Nanobody variants against a glutaredoxin domain-containing protein

The target is a glutaredoxin domain-containing protein from Burkholderiales.

Target sequence: MKWPPLSLLAVVALTALASWAWRGHVAAQDGELLKQRARPGDIRMISSETCPYCLAARRWMTQEGVPFSECFIERDAQCLSDYQALGAVGTPTLVVRGQRVIGFDRARLLEILK

Starting nanobody: QLQLVESGGGLVQAGGSMRLSCAASGTISNLLVGWHRQAPGKQRELVAKIFGDYIGYDDSVKGRFTISRDNTKNTVYLQMNSLKVEDTAVYYCAARDIDRFKPDYWGQGTQVTVSS

Structure prediction before any mutation:
Amino acid sequence: MKWPPLSLLAVVALTALASWAWRGHVAAQDGELLKQRARPGDIRMISSETCPYCLAARRWMTQEGVPFSECFIERDAQCLSDYQALGAVGTPTLVVRGQRVIGFDRARLLEILK
Amino acid sequence: QLQLVESGGGLVQAGGSMRLSCAASGTISNLLVGWHRQAPGKQRELVAKIFGDYIGYDDSVKGRFTISRDNTKNTVYLQMNSLKVEDTAVYYCAARDIDRFKPDYWGQGTQVTVSS
Repeated sequence: MKWPPLSLLAVVALTALASWAWRGHVAAQDGELLKQRARPGDIRMISSETCPYCLAARRWMTQEGVPFSECFIERDAQCLSDYQALGAVGTPTLVVRGQRVIGFDRARLLEILK
Repeated sequence: QLQLVESGGGLVQAGGSMRLSCAASGTISNLLVGWHRQAPGKQRELVAKIFGDYIGYDDSVKGRFTISRDNTKNTVYLQMNSLKVEDTAVYYCAARDIDRFKPDYWGQGTQVTVSS
């Protein structure tokens, strides 16, 4: 098996770095747009205490200044009831201006909050 | 205070069709709206629900019943096809404001009777 040429490795590395940088730019742009569009009461996150995606979403929205409320299905009977009414398909489940969003989907949030 | 009024119930032969309407006194576009039914001597059970783009059905009615909503008329419909005698019940419309932690609002119910 021959080793790939050095120029091929450099091209792969540069494309990976460019992709990483572009994704970071998009995430920051999403945060600014969500901060501008979302009002208190627009975003409710139905969470679980043992949910890593919930933690990631909470950290990101807090960091970007996106207003949201959160309830935990283990702590709050109404939260559990609402989770079950929405299909109990997994956490986080978001309620955004009368729409169910499964998981933390920034693009879907921006579309609803337009 | 939101008010819900069901209509469209009555007597129908098995295999027939019927459409129920739930007219609301106010905006329902952001509410979880459901149809429930209660047969004599049984517990009230959820039949169908709608919330935004999300629609759910009880397994006993999948493929036969269709829930829909007209936000301009503040009305939710239940189209019931291929009706069976076991579908005989009082049908109730209910709404919940998931965003506001408010109690459920219930209609008075409409009787559906399916004859063999």

Every structure and every shift in binding described here is computed, not measured.

1. The F51P/G52A/I98E candidate is predicted to be a far worse binder than the starting design, our first reference. In the reference, Phe51 of CDR2 lies against the target's Leu86, Val95, Gly98, Gln99 and Arg100, while Ile98 of CDR3 meets its Asp82, Leu86 and Val95. The candidate has no reliable pose. Proline removes a broad aromatic surface and glutamate brings charge to a largely apolar spot, so either could be responsible, as could the added methyl at 52.

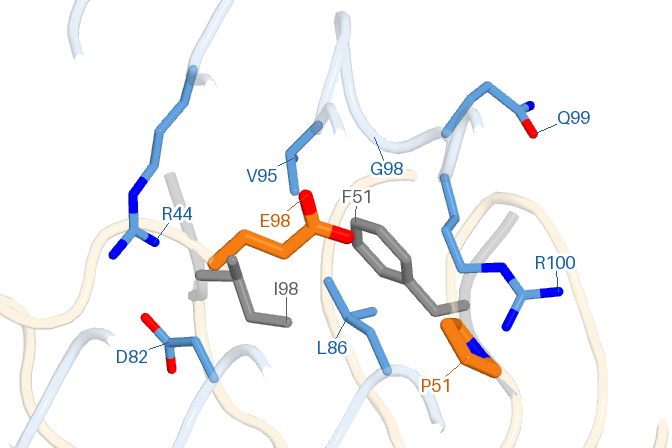
F51P and I98E on the reference pose near target Leu86 and Val95, with old side chains gray, new ones orange and target residues blue. Each close-up shows one of several predicted models, with close polar atoms joined by dashes; the text follows the consensus of the predictions, so the two can differ.

2. Predicted binding of L32Y/F51W/F101Y falls far below the reference. The binder's Leu32, in CDR1, normally rests on target Ala85, and its Phe101, in CDR3, on target Arg44 and Gln78. Each replacement is larger, so crowding is plausible, but there is no dependable complex to confirm it.

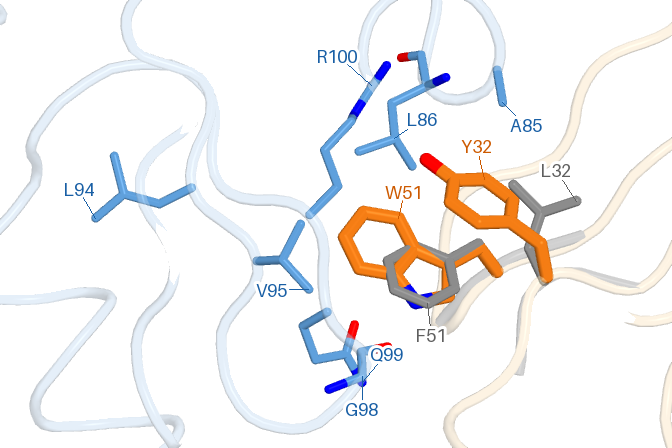
F51W and L32Y overlaid on the reference pose, with target Ala85, Leu86 and Val95.

3. For K49F/Y54R, the interface is expected to bind far worse. In CDR2, Lys49 donates a hydrogen bond to the backbone of target Ala85, and Tyr54 leans on target Leu86 and Arg100. Phenylalanine cannot make that bond, and arginine would bring like charges together. Either may explain why the candidate finds no convincing placement.

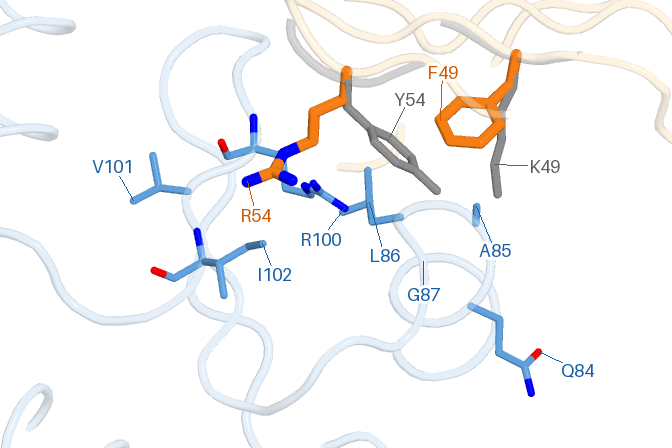
Y54R and K49F on the reference pose beside target Ala85, Leu86 and Arg100.

4. R96S is computed to be a far worse binder than the reference. Arg96 of CDR3 grips a target helix, hydrogen bonding to the backbone and side chain of Ser81 and forming a salt bridge with Asp82. This change alone leaves the pose uncertain, probably because serine has neither the reach nor the charge.

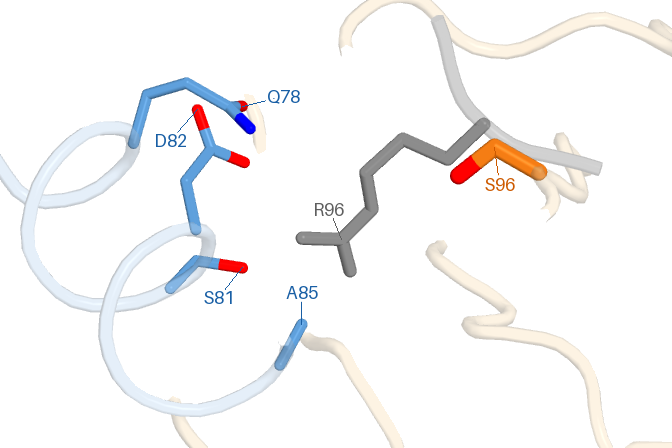
R96S beside target Ser81 and Asp82.

5. In modelled binding, N30S/G52Y/I98W underperforms the reference by a wide margin. The binder's Asn30 sits against target Gly98, and its Gly52 just grazes target Gly98 and Gln99. Large rings may not fit at binder positions 52 and 98, though without a trustworthy pose the effects cannot be separated.

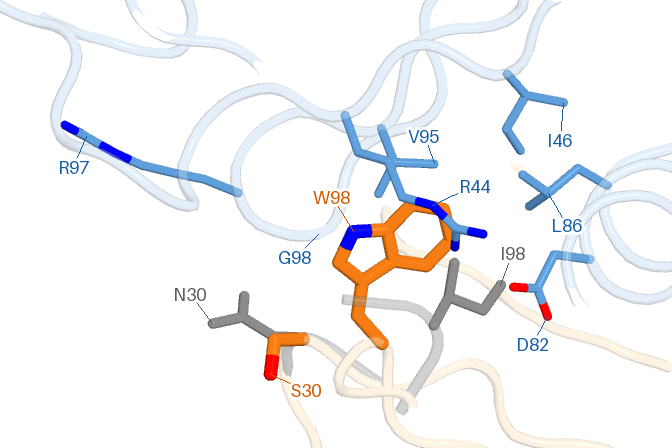
I98W and N30S on the reference pose, with target Arg44, Leu86, Val95 and Gly98.

6. With G52A/D99G, the predicted interface binds far worse. The binder's Gly52 and Asp99 only skim the target around Gly98, so lost contacts do not explain the absence of a settled pose. Backbone effects are possible, since one loop loses a glycine and another gains one.

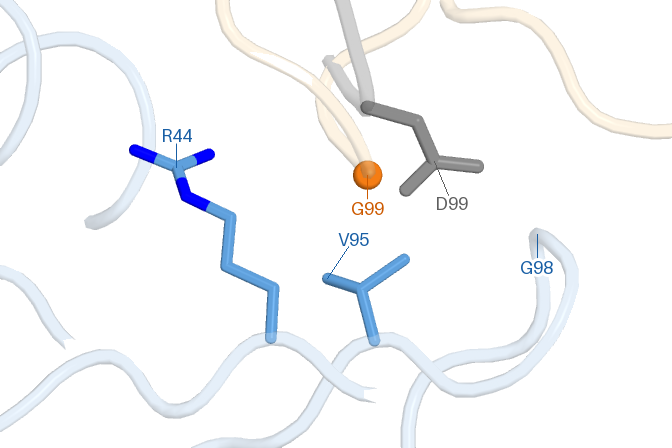
D99G near target Arg44, Val95 and Gly98.

7. R96Y/I98L/F101N is predicted to be a far poorer binder than the reference. Tyrosine cannot keep the salt bridge from binder Arg96 to target Asp82, and asparagine removes the ring that lay against target Arg44 and Gln78. No clear binding mode emerges. Candidate 4 makes the lost arginine a reasonable suspect, but it is not isolated here.

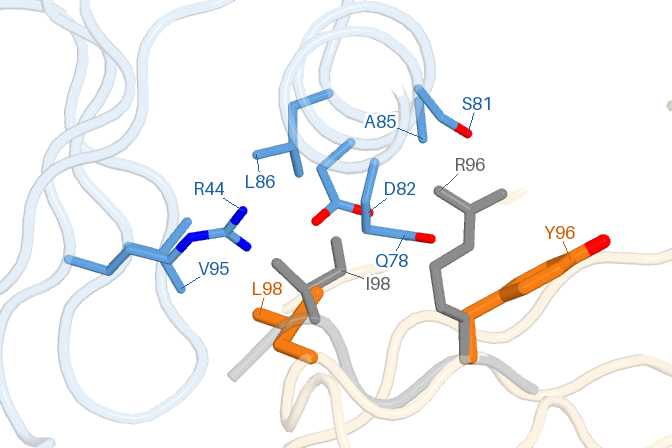
I98L and R96Y superimposed on the reference pose, near target Ser81, Asp82 and Leu86.

8. Computed binding of Y54H/D99S trails far behind the reference. Histidine offers a smaller, more polar ring than the binder's Tyr54 and may cover target Leu86 and Arg100 less well. The candidate cannot be placed with confidence, however, and the serine in CDR3 may contribute too.

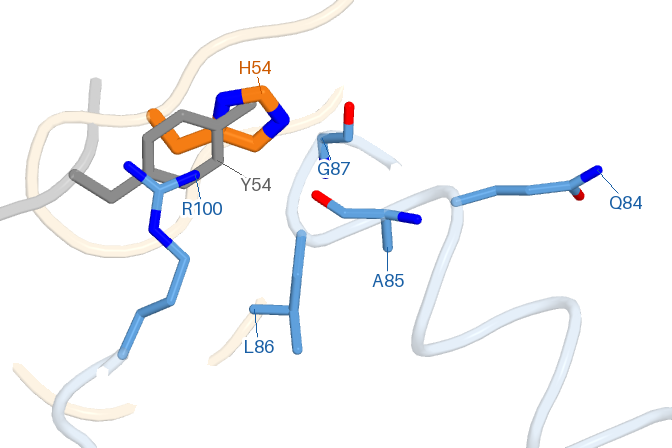
Y54H beside target Leu86 and Arg100.

9. For I98N, the interface is modelled as binding far worse. The binder's Ile98 hydrogen bonds through its backbone to target Arg44 and sets its side chain against target Asp82, Leu86 and Val95. Asparagine is similar in size and could make the same backbone bond, so the loss of a reliable pose suggests a need for hydrophobic character.

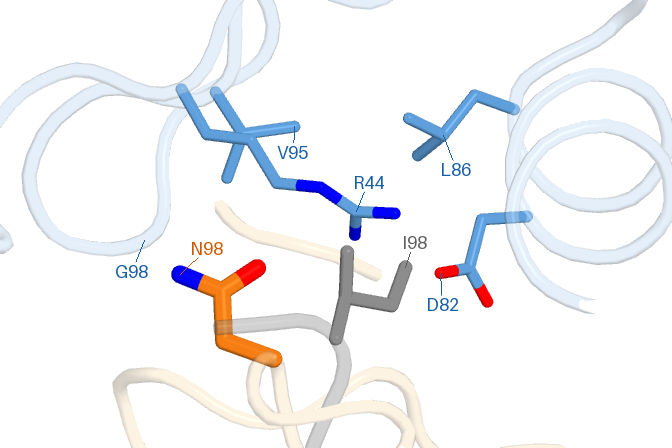
I98N on the reference pose among target Arg44, Asp82, Leu86 and Val95.

10. N30M/L32V/D53S is expected to be a far worse binder than the reference. Asp53 of CDR2 forms a salt bridge with target Arg108 and a backbone hydrogen bond to target Gln99. Serine gives up the charge, while valine shortens the side chain facing target Ala85. With no firm pose, the blame cannot be divided among the changes.

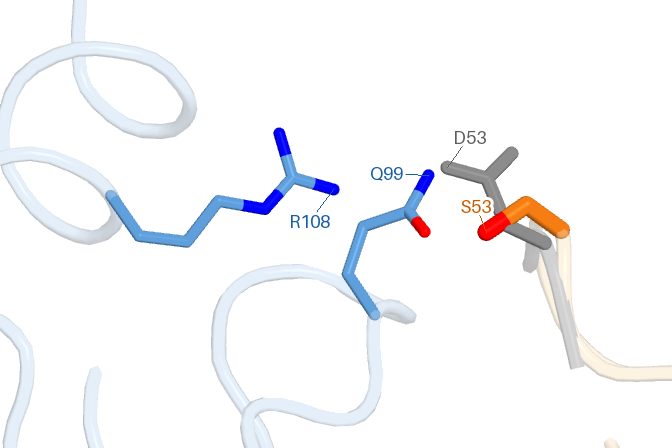
D53S laid onto the reference pose beside target Gln99 and Arg108.

11. Predicted binding of D53Y greatly underperforms the reference. Here the binder's Asp53 is replaced alone, and again the complex is poorly defined. Losing the charge pair with target Arg108 probably matters, and the bulky ring may add a steric cost.

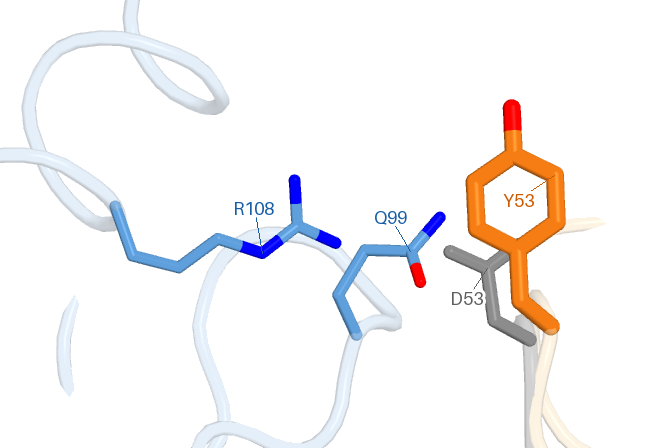
D53Y on the reference pose, with target Gln99 and Arg108.

12. With N30K, the interface is predicted to bind better. Where the binder's Asn30 met only target Gly98, lysine lies against both Arg97 and Gly98 of that target loop. Since the added partner is also positive, the benefit probably comes from the packing of lysine's long aliphatic stem. This candidate becomes the reference.

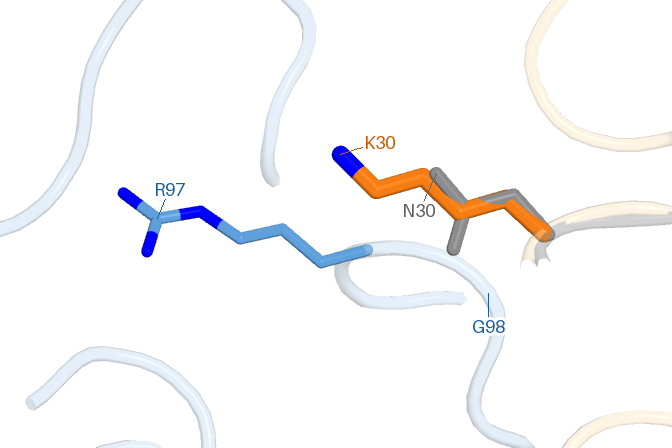
N30K beside target Arg97 and Gly98.

13. K30L/K49Q/R96Y is computed to be a far worse binder than the new reference. It replaces the binder's Lys30 at the target loop, Lys49 at target Ala85 and Arg96 at target Ser81 and Asp82, and yields no credible pose. That agrees with the earlier losses of Arg96, although either lysine could matter as well.

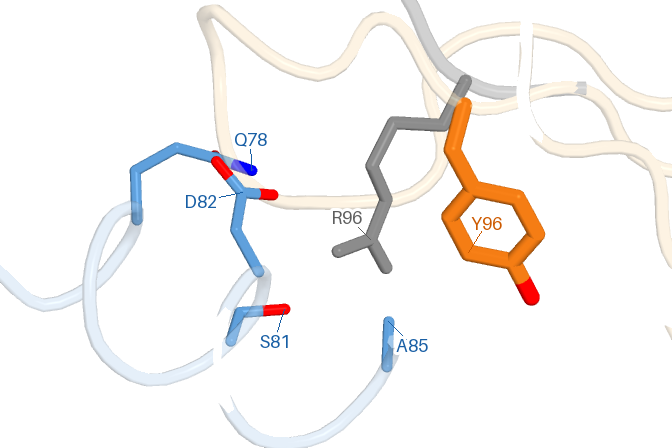
R96Y overlaid on the reference pose near target Ser81 and Asp82.

14. In predicted binding, I98L/D99I/K102R far outperforms the reference. The binder's Leu98 keeps isoleucine's contacts, including the backbone bond to target Arg44. Its Ile99 settles against target Gly41 and Val95, where aspartate made only glancing contact with the target. Binder Arg102 has no persistent partner, and Leu32 eases away from target Ala85. Swapping a charge for a hydrocarbon beside target Val95 is the likeliest source of the gain, though it is not tested alone. All three changes pass into the reference.

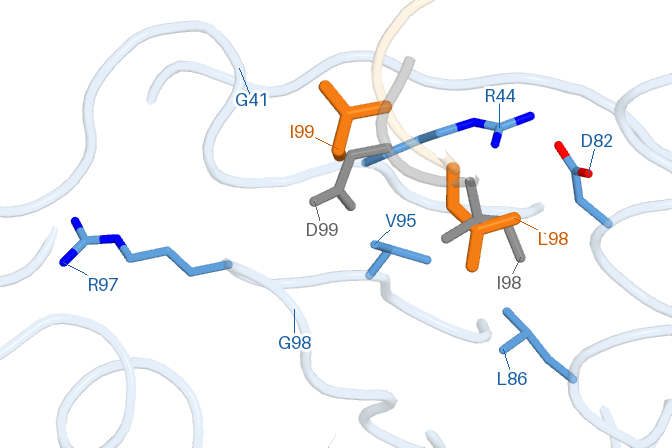
I98L and D99I with target Gly41, Arg44, Leu86 and Val95.

15. For L32F/D53L, the modelled interface binds worse. The binder's Phe32 restores packing against target Ala85, and Leu53 retains the backbone bond to target Gln99, but the salt bridge to target Arg108 is gone. The added packing apparently does not make up for the missing charge pair.

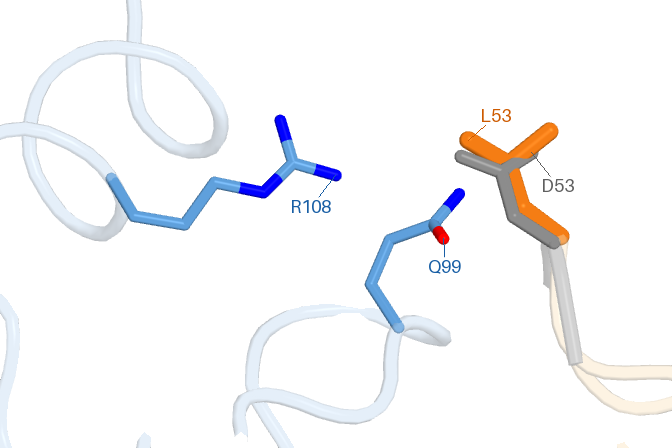
D53L beside target Gln99 and Arg108.

16. K49R/D53Q/Y54E is predicted to be a far weaker binder than the reference. The binder's Arg49 keeps the hydrogen bond to target Ala85 and, along with Leu32, now packs against that residue. Binder Glu54 gains a salt bridge to target Arg100 but leaves target Leu86, while binder Gln53 holds neither Gln99 nor Arg108 of the target. The new contacts seem a poor exchange for those of the aspartate and tyrosine.

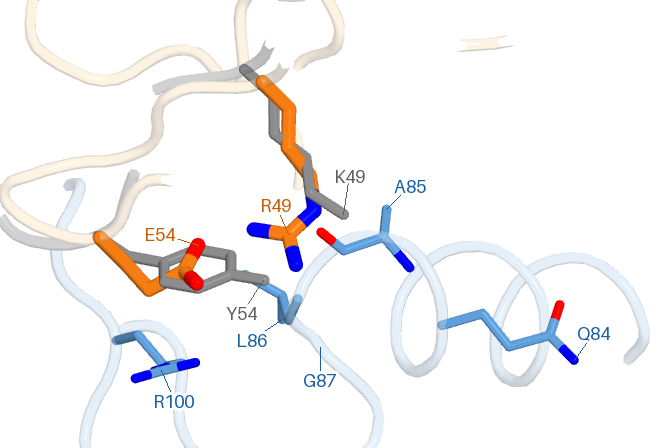
K49R and Y54E with target Ala85, Leu86 and Arg100.

17. Expected binding of R96N/I99S falls far short of the reference. Asparagine cannot reproduce the salt bridge from binder Arg96 to target Asp82, and serine removes the apolar bulk that met target Gly41 and Val95. Both losses could contribute to the lack of a dependable pose.

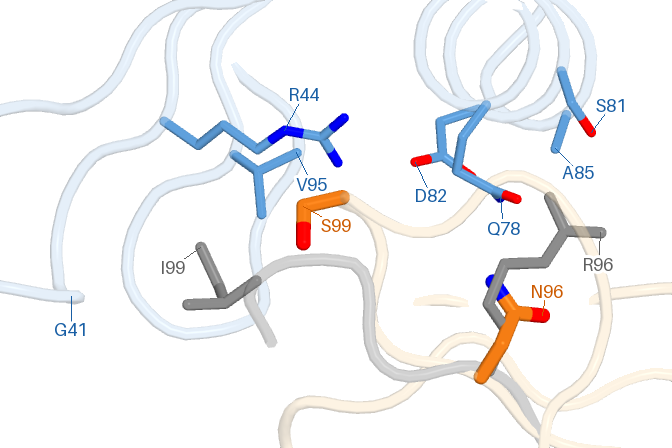
I99S and R96N on the reference pose, with target Gly41, Ser81, Asp82 and Val95.

18. With I99L/F101G, the interface is computed to bind better. The binder's Leu99 stays on target Val95 and trades target Gly41 for Arg97. Binder Phe101 has no lasting contact in the current reference, so little is given up, and glycine just brushes target Arg44, Gln78 and Asp82. Binder Arg96 also regains its bond to the backbone of target Ser81. CDR3 may simply seat better, through either change or both, and this candidate becomes the reference.

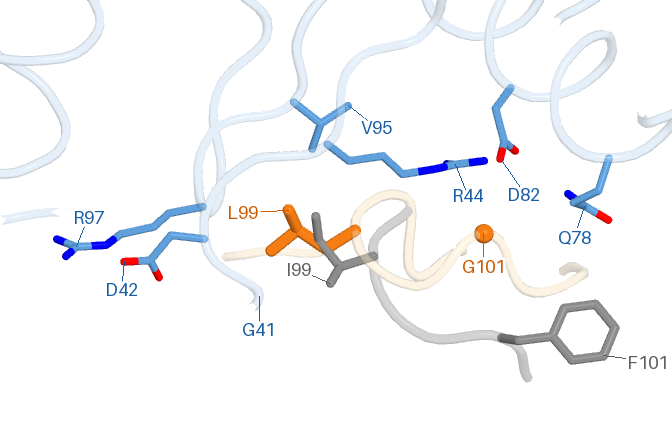
I99L and F101G with target Arg44, Gln78, Val95 and Arg97.

19. D53M/G101S is predicted to be a worse binder than the reference. The binder's Ser101 makes the same faint contacts as glycine, while Met53 keeps the backbone bond to target Gln99 but loses the salt bridge to target Arg108. As in candidate 15, the missing carboxylate is the probable cause.

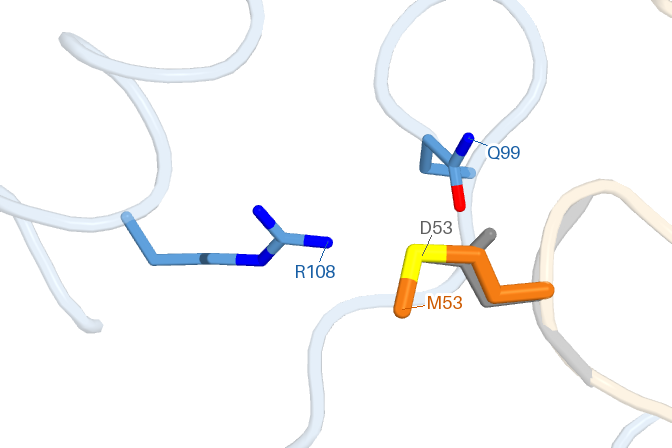
D53M beside target Gln99 and Arg108.

The best design of the series is candidate 18, which carries N30K/I98L/D99L/F101G/K102R relative to the start. It is predicted to bind far better than the starting nanobody, and its interface is modelled with confidence.

Final sequence: QLQLVESGGGLVQAGGSMRLSCAASGTISKLLVGWHRQAPGKQRELVAKIFGDYIGYDDSVKGRFTISRDNTKNTVYLQMNSLKVEDTAVYYCAARDLLRGRPDYWGQGTQVTVSS

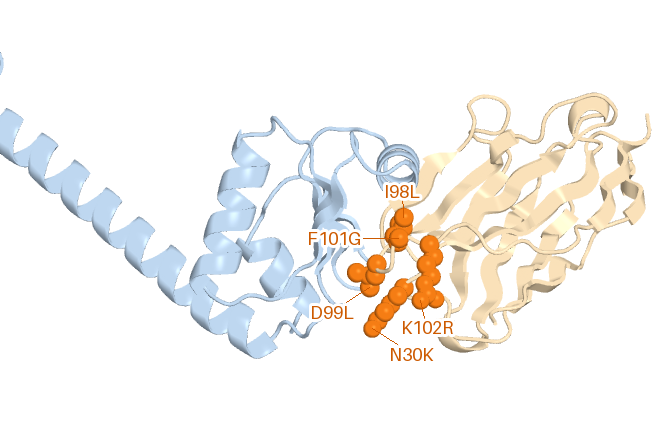
The whole final complex, with the target pale blue, the binder pale orange and side chains that differ from the start as orange spheres.

The predictions favor a binder that covers the target's Leu86 and Val95 with hydrophobic side chains. In CDR2 that means Phe51 and Tyr54, although neither is varied alone. In CDR3 it means leucine or isoleucine at both 98 and 99.

Around that core they favor matched charges: binder Arg96 against target Ser81 and Asp82, and binder Asp53 against target Arg108. At the rim, binder Lys30 extends the packing to target Arg97, and binder Lys49 bonds to the backbone of target Ala85. The final model also has backbone hydrogen bonds from binder Gly52 to target Gly98 and from binder Arg102 to target Gln78, and it needs no aromatic ring at binder position 101.

The changes to avoid, on these predictions, are removing the charge at binder position 53 or 96 and putting a polar side chain at 98. Enlarging Gly52 and replacing Lys49, Phe51 or Tyr54 in the binder also look unfavorable, though that evidence comes only from combined changes.